# Sequence variants of a minibinder against the GspB C-terminal domain

Target, the C-terminal domain of a betaproteobacterial type II secretion system protein GspB: MAAEGRVHTVAELPDDIRRQLPAIAVGGSIYSAEAANRFLIINGQIFHEKDKLGPELVLEQIKLKAAVLRFKGYRYEITY

Starting binder, 72 residues: GDPIILEELPVPKGMTVNFDGHVYEVYMIMRISKHRKTYYARRVDTGIRVRFPLVVDDKNNAPMEIEELDNQ

Predicted structure:
């Protein structure tokens, strides 16, 4: 099975994609080994893995100190 | 408001909180009421005990805040 694309840093995203990124403020994160127990607080709201954060923006994965998002077909990582 | 419940919940293995650049290990979770949980945790690098009250309203708003415990 092919990977769904590389996980980029924000800096590695194409200029036109990077300019369209919505503002994301991570207020805190909860991590555990079981995915159902993971969530982020983004802009004062709870989001779990696979939740839609906005148009064309999905929270794909919550890691211990980072999260992977998908925006317009690109996967990228933010750290916290 | 919400009726007070005060129920200790199981802590999932390895549960941690990242807040303001610091990592905390969760050691106790209390359900205060239907919409209110508090995560009790210890800062990994210093051992300082804190709690993170989490209140989830009808619109899923849940700002995360921190309170240090007992001046420790």

The site centered on the target strands spanning Gly27 to Tyr31 and Phe39 to Ile46. In the starting model, the binder's second strand paired with the target through backbone hydrogen bonds from Thr16 and Asn18 to target Tyr31 and Ser29. Binder Met15, Val17 and Met64 lay against target Ile30, and binder Tyr39 and Leu54 against target Phe39. The binder loop carrying Lys59, Asn60 and Ala62 hydrogen-bonded to target Gly44 through Ile46.

None of these binders was made or assayed; all structures and outcomes were computed. Each variant was compared with its parent sequence, the best binder up to that point.

## 1. Phe19→Tyr and Leu54→Phe

Phe19→Tyr and Leu54→Phe, in the binder's second and fifth strands, were predicted to disfavor binding strongly. Position 19 only grazed target Gly27 before and after. Phe54 reached beyond target Phe39 to Ile30 and Ile41, but the binder lost contacts with target Gly28 and Ser32 and a hydrogen bond to Ile46. The larger ring may have displaced its neighbors, although neither edit was isolated.

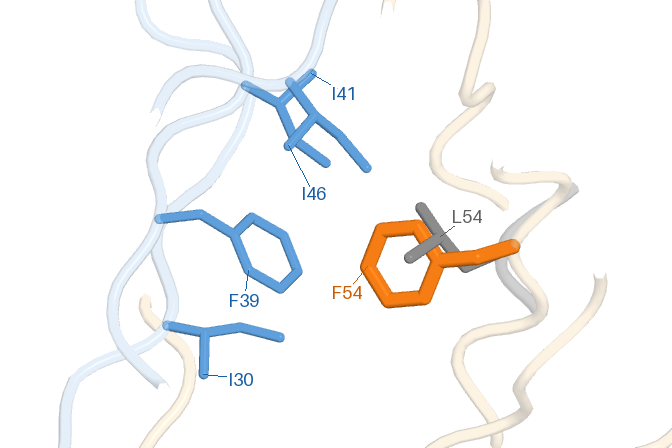
Leu54→Phe near target Ile30, Phe39 and Ile41, with the old side chain gray, the new one orange and target residues blue. In every panel, a dashed line is a polar contact in that particular model; the text follows the consensus of the predictions, so the two can differ.

## 2. Met15→Asn and Val17→Thr

Met15→Asn and Val17→Thr seemed highly unfavorable to predicted binding. Both original side chains had rested on target Ile30, and the variant could not be placed reliably. Polar replacements plausibly made poorer partners for that hydrocarbon side chain.

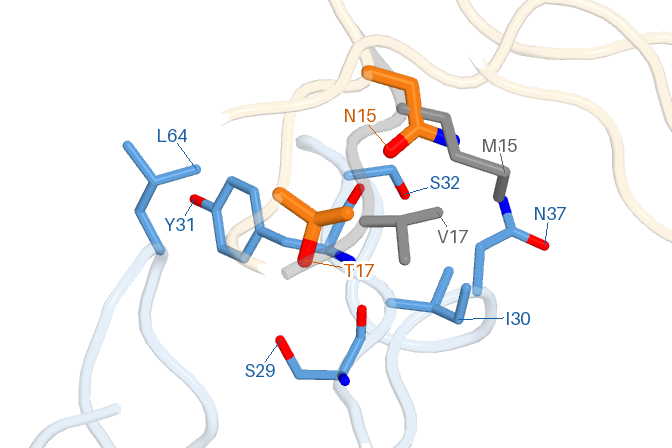
Met15→Asn and Val17→Thr, laid onto the parent's pose, near target Ile30 and Ser32.

## 3. Gly14→His, Asn18→His, Lys59→Glu and Asn60→Ser

Checked in silico, these four edits looked like a major downgrade. No dependable binding mode emerged. Binder Asn18 had hydrogen-bonded to target Ser29 and the Leu64 backbone while lying against Tyr80. Histidine may not reproduce that amide's geometry, but the three loop edits could also have contributed.

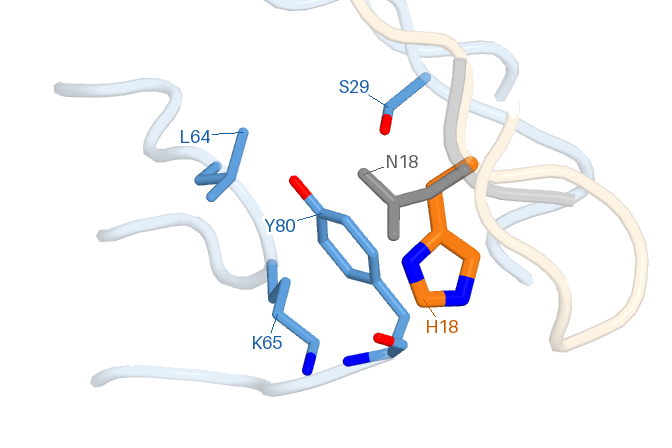
Asn18→His near target Ser29, Leu64 and Tyr80.

## 4. Lys59→Asn

With Lys59→Asn, the binder's predicted hold on the target tightened. This loop position hydrogen-bonded to target Gln45 through its backbone with either side chain, so its contacts did not explain the gain. The variant became the parent sequence.

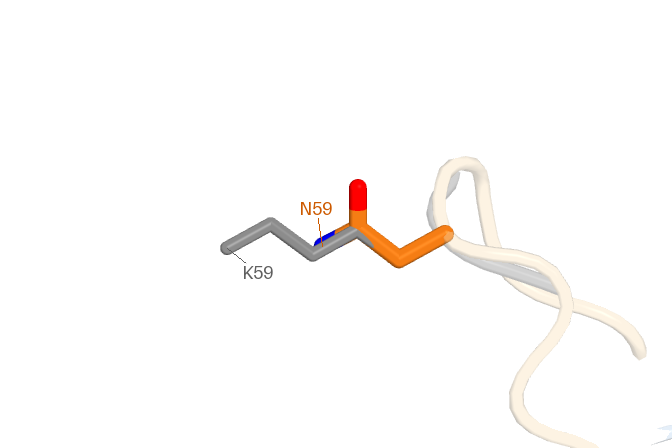
Lys59→Asn in the binder.

## 5. Met15→Gln and Thr16→Val

Carrying Met15→Gln and Thr16→Val, the binder formed a modelled interaction that roughly matched that of the parent sequence. Gln15 still lay on target Ile30 and Ser32 but no longer on Asn37, suggesting that a long polar side chain could partly replace methionine. Val16 kept the backbone bond to target Tyr31 and shifted its packing from Leu64 to Tyr31. Binder Tyr39 lost contact with target Ile30. The edits were not retained.

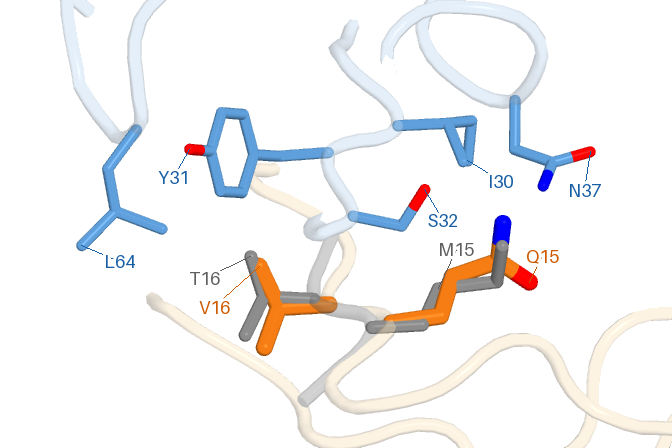
Met15→Gln and Thr16→Val near target Ile30, Tyr31, Ser32 and Leu64.

## 6. Leu54→Ile and Asn71→Gly

Applied to the parent sequence, Leu54→Ile and Asn71→Gly favored predicted binding. Ile54 met target Phe39 as leucine had, and position 71 made no lasting target contact. Beta-branched isoleucine generally suits a strand, which may have helped, but its effect was not separated from that of Gly71. Both edits were carried forward.

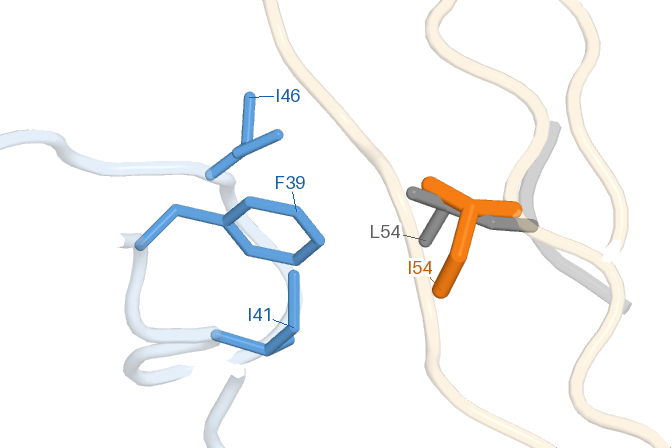
Leu54→Ile near target Phe39, Ile41 and Ile46.

## 7. Val17→Asn, Asn18→His, Asn60→His and Asn61→Arg

These four edits within the binding region were predicted to disfavor binding severely. The variant had no reliable placement. In the parent, binder Val17 covered target Ile30, while binder Asn18 and Asn60 paired with target Ser29 and Ile46; binder Asn61 was peripheral. Both the strand and the loop anchors may have been disturbed.

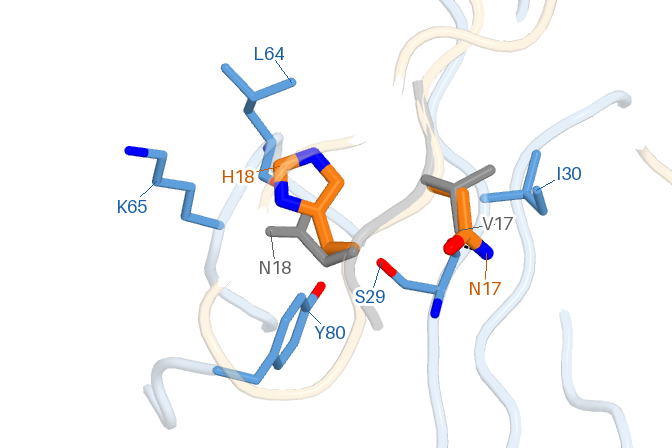
Asn18→His and Val17→Asn near target Ser29, Ile30 and Tyr80.

## 8. Val17→Ala

Placed in the parent sequence, Val17→Ala appeared very unfavorable to computed binding. Alanine scarcely reached target Ile30, on which valine had rested. Binder Val56 and Met64 lost contact with target Ile46 and Gly28, respectively, although binder Ala62 gained target Ile41. In this background, the smaller side chain probably left the interface underfilled.

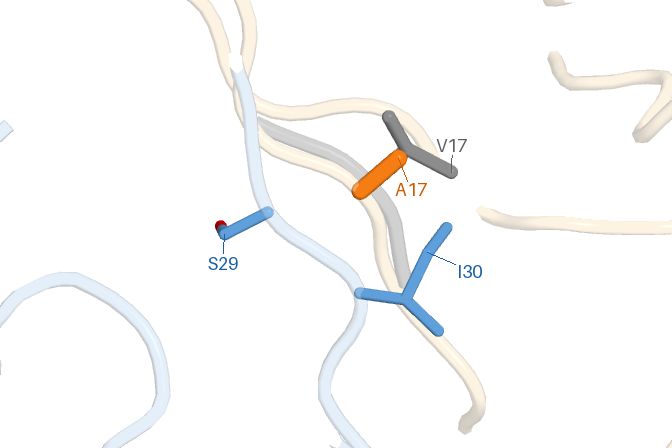
Val17→Ala beside target Ser29 and Ile30.

## 9. Tyr39→Leu and Ala62→Leu

Evaluated computationally, Tyr39→Leu with Ala62→Leu looked like a large step down. No trustworthy complex was obtained. Binder Tyr39 had spanned target Ile30 and Phe39, while binder Ala62 had paired with target Gly44 and nestled against Ile46. Leucine may have covered too little at the first position or crowded the second.

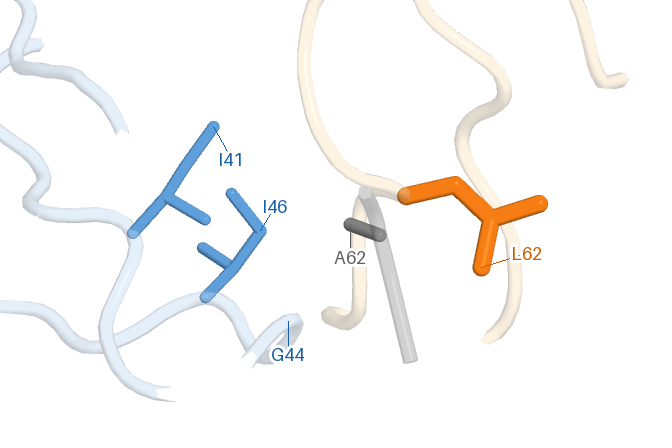
Ala62→Leu near target Ile41, Gly44 and Ile46.

## 10. Phe52→Leu

With Phe52→Leu, the binder's modelled hold loosened greatly. Neither residue at this fifth-strand position touched the target consistently, so the contacts offered no explanation. The ring may have supported the binder's own fold.

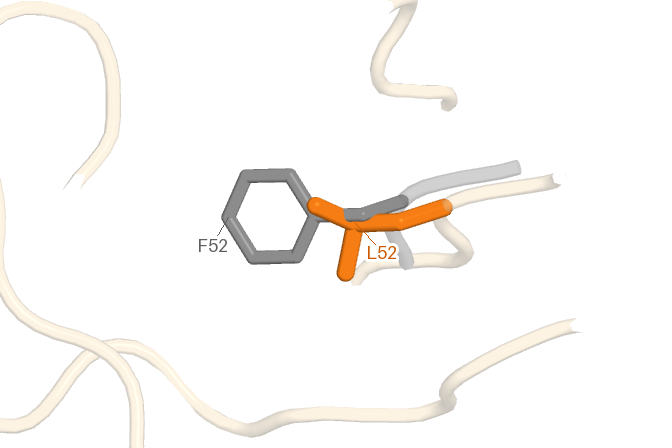
Phe52→Leu in the binder.

## 11. Asn60→Asp

Carrying Asn60→Asp, the binder formed a predicted interaction far weaker than that of the parent sequence. Asparagine had paired backbones with target Ile46 and lain against it, whereas aspartate merely brushed target Gly44 and Gln45. Binder Asn59 also lost its bond to target Gln45. Since the side chains are similar in size, the added charge or missing amide donor probably unsettled the loop.

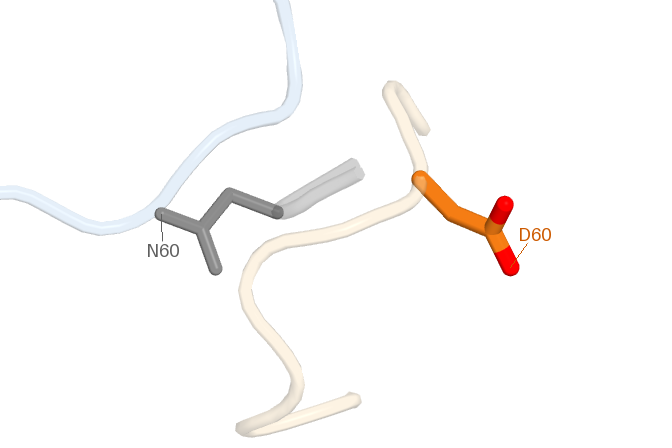
Asn60→Asp, with the parent binder laid onto the new pose.

## 12. Gly14→Gln and Asn60→Tyr

Applied together, Gly14→Gln and Asn60→Tyr disfavored computed binding. Gln14 reached target Ala33, and the binder's Lys13 backbone bonded to target Ser32. However, Tyr60 gave up the pairing with target Ile46, and the binder lost hydrogen bonds to target Ser29 and Gln45 and some packing on Ile30. Neutral tyrosine thus shed the same loop contacts as aspartate, suggesting that more than charge mattered.

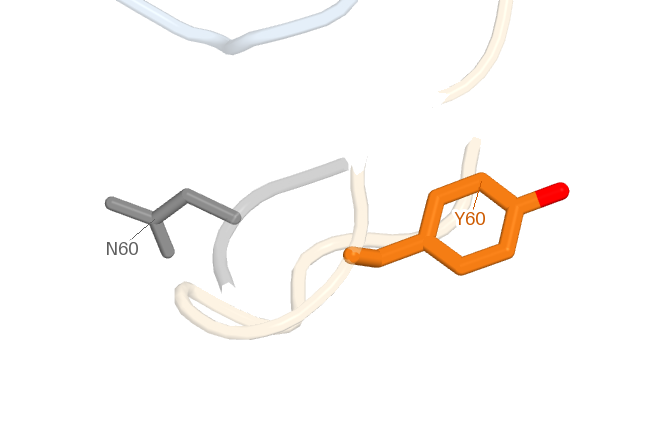
Asn60→Tyr, with the parent binder laid onto the new pose.

## 13. Pro12→Thr, Val17→His, Asn18→Asp and Ala62→Gly

These four edits in the binding region were expected to disfavor binding sharply. The binder's position became uncertain. His17 replaced an aliphatic partner of target Ile30, and Asp18 removed a side-chain donor near the target Leu64 backbone. Thr12 and Gly62 may also have made their loops more flexible, so no single cause could be assigned.

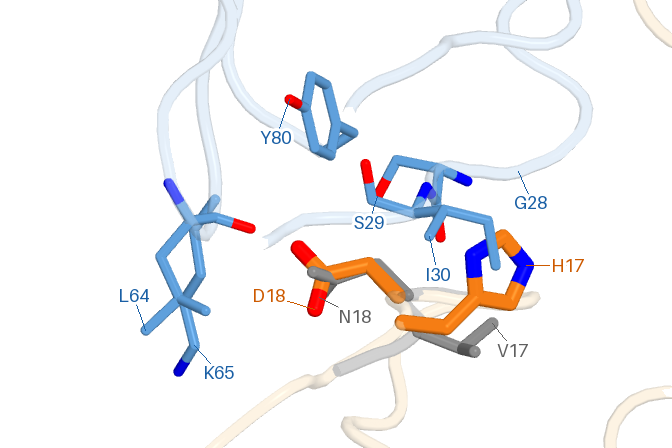
Asn18→Asp and Val17→His, laid onto the parent's pose, near target Ser29, Ile30 and Leu64.

## 14. Thr16→Phe, Val17→Ala, Asp20→Glu and Asn59→Lys

Placed in the parent sequence, these four edits seemed favorable to predicted binding. Phe16 kept the backbone bond to target Tyr31 and the contact with target Leu64, which binder Val23 now also met. Ala17 again hardly reached target Ile30, and binder Asn18 lost one bond to target Ser29. Glu20 made no lasting contact, and restored Lys59 kept the backbone bond to target Gln45.

Better hydrophobic cover of target Leu64 may have offset the smaller Ala17, although no edit could be credited alone. All four were carried forward, including one that had been unfavorable by itself and one that reversed an earlier gain.

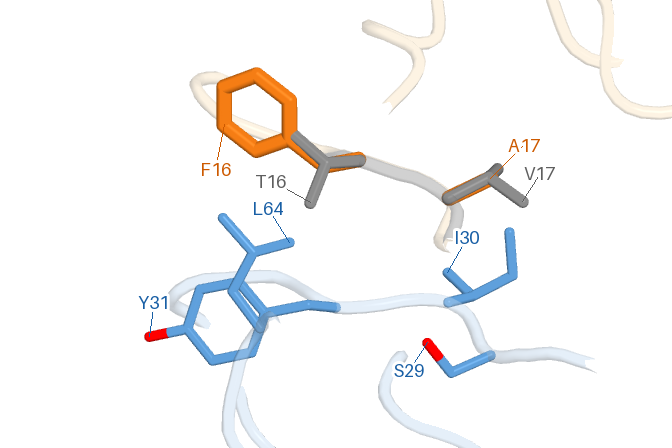
Thr16→Phe and Val17→Ala near target Ile30, Tyr31 and Leu64.

## 15. Pro3→Glu, Glu20→Asp, Pro63→Thr and Glu65→Ser

Checked in silico, these four loop edits looked essentially neutral. Only position 63 skirted the target, near its Ile41. Binder Ala62 gained packing against target Ile41 and Gln45, while binder Lys59 lost its bond to that glutamine. The parent sequence was kept.

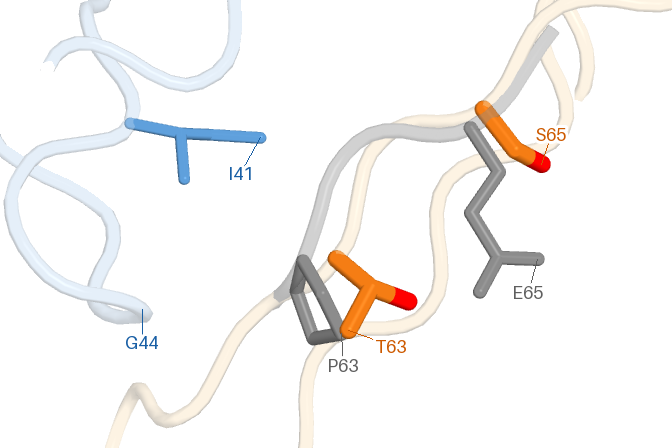
Pro63→Thr and Glu65→Ser with target Ile41 and Gly44.

## 16. Gly14→Pro and Tyr39→Arg

With Gly14→Pro and Tyr39→Arg, the predicted hold loosened markedly. Position 14 remained peripheral and Arg39 still lay on target Ile30 and Phe39, but binder Lys59 and Asn60 lost their backbone bonds to target Gln45 and Ile46. A charge on this hydrophobic patch may have been costly, as may proline's backbone constraint.

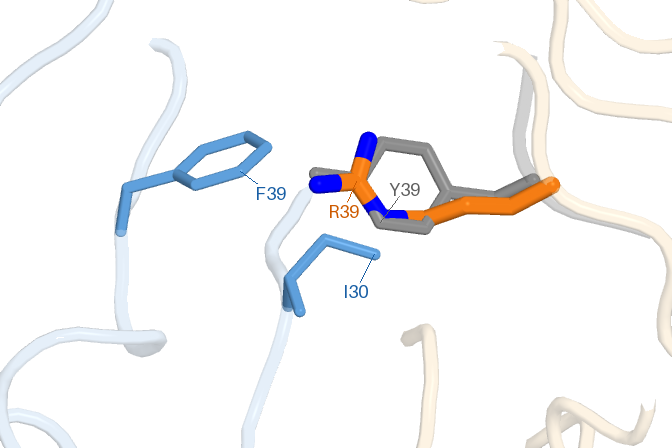
Tyr39→Arg near target Ile30 and Phe39.

## 17. Val56→Lys

Carrying Val56→Lys, the binder formed a weaker modelled interaction than the parent sequence did. Lysine kept valine's contact with target Ile46, but binder Asn60 lost its pairing with that residue and binder Ala62 its packing. At target Gln45, binder Asn61 gained a contact while binder Lys59 lost its bond. The long, charged side chain apparently disturbed the loop's seating.

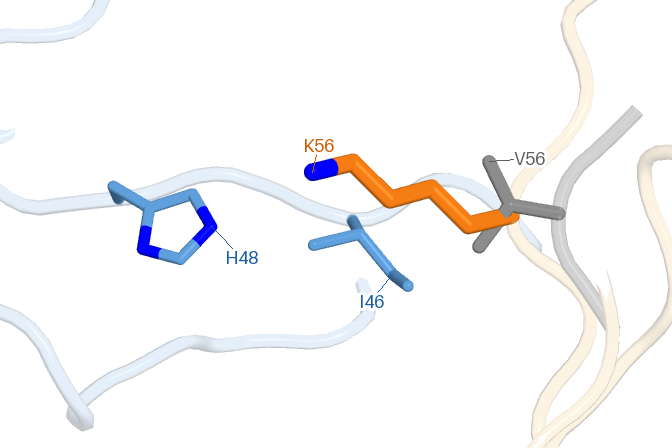
Val56→Lys near target Ile46 and His48.

## Final design and target preferences

Variant 14 was the best overall and was predicted to bind far better than the start, in a confidently modelled complex. Its net edits were Thr16→Phe, Val17→Ala, Asp20→Glu, Leu54→Ile and Asn71→Gly.

Final binder: GDPIILEELPVPKGMFANFEGHVYEVYMIMRISKHRKTYYARRVDTGIRVRFPIVVDDKNNAPMEIEELDGQ

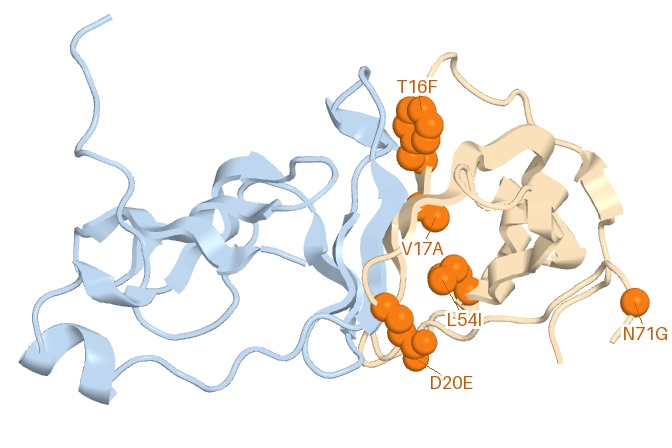
The final complex, with the target pale blue, the binder pale orange and side chains that differ from the start as orange spheres.

The predictions favored two backbone anchors: binder positions 16 and 18 paired with target Tyr31 and Ser29, and binder positions 60 and 62 with target Ile46 and Gly44. Asparagine was preferred at 60, while support for Asn18 and a small Ala62 came only from combined edits.

Around these anchors, the favored binder placed largely hydrophobic side chains: Met15 and Tyr39 on target Ile30, Tyr39 and Ile54 on target Phe39, Val56 on target Ile46, Met64 on target Ile41, and Phe16 and Val23 on target Leu64. The models argued against charge at binder positions 56 and 60 and against shrinking Phe52. Less directly, they disfavored charge at 39, polar residues at 17 and an aromatic ring at 54. Alanine at 17 was tolerated only alongside other edits.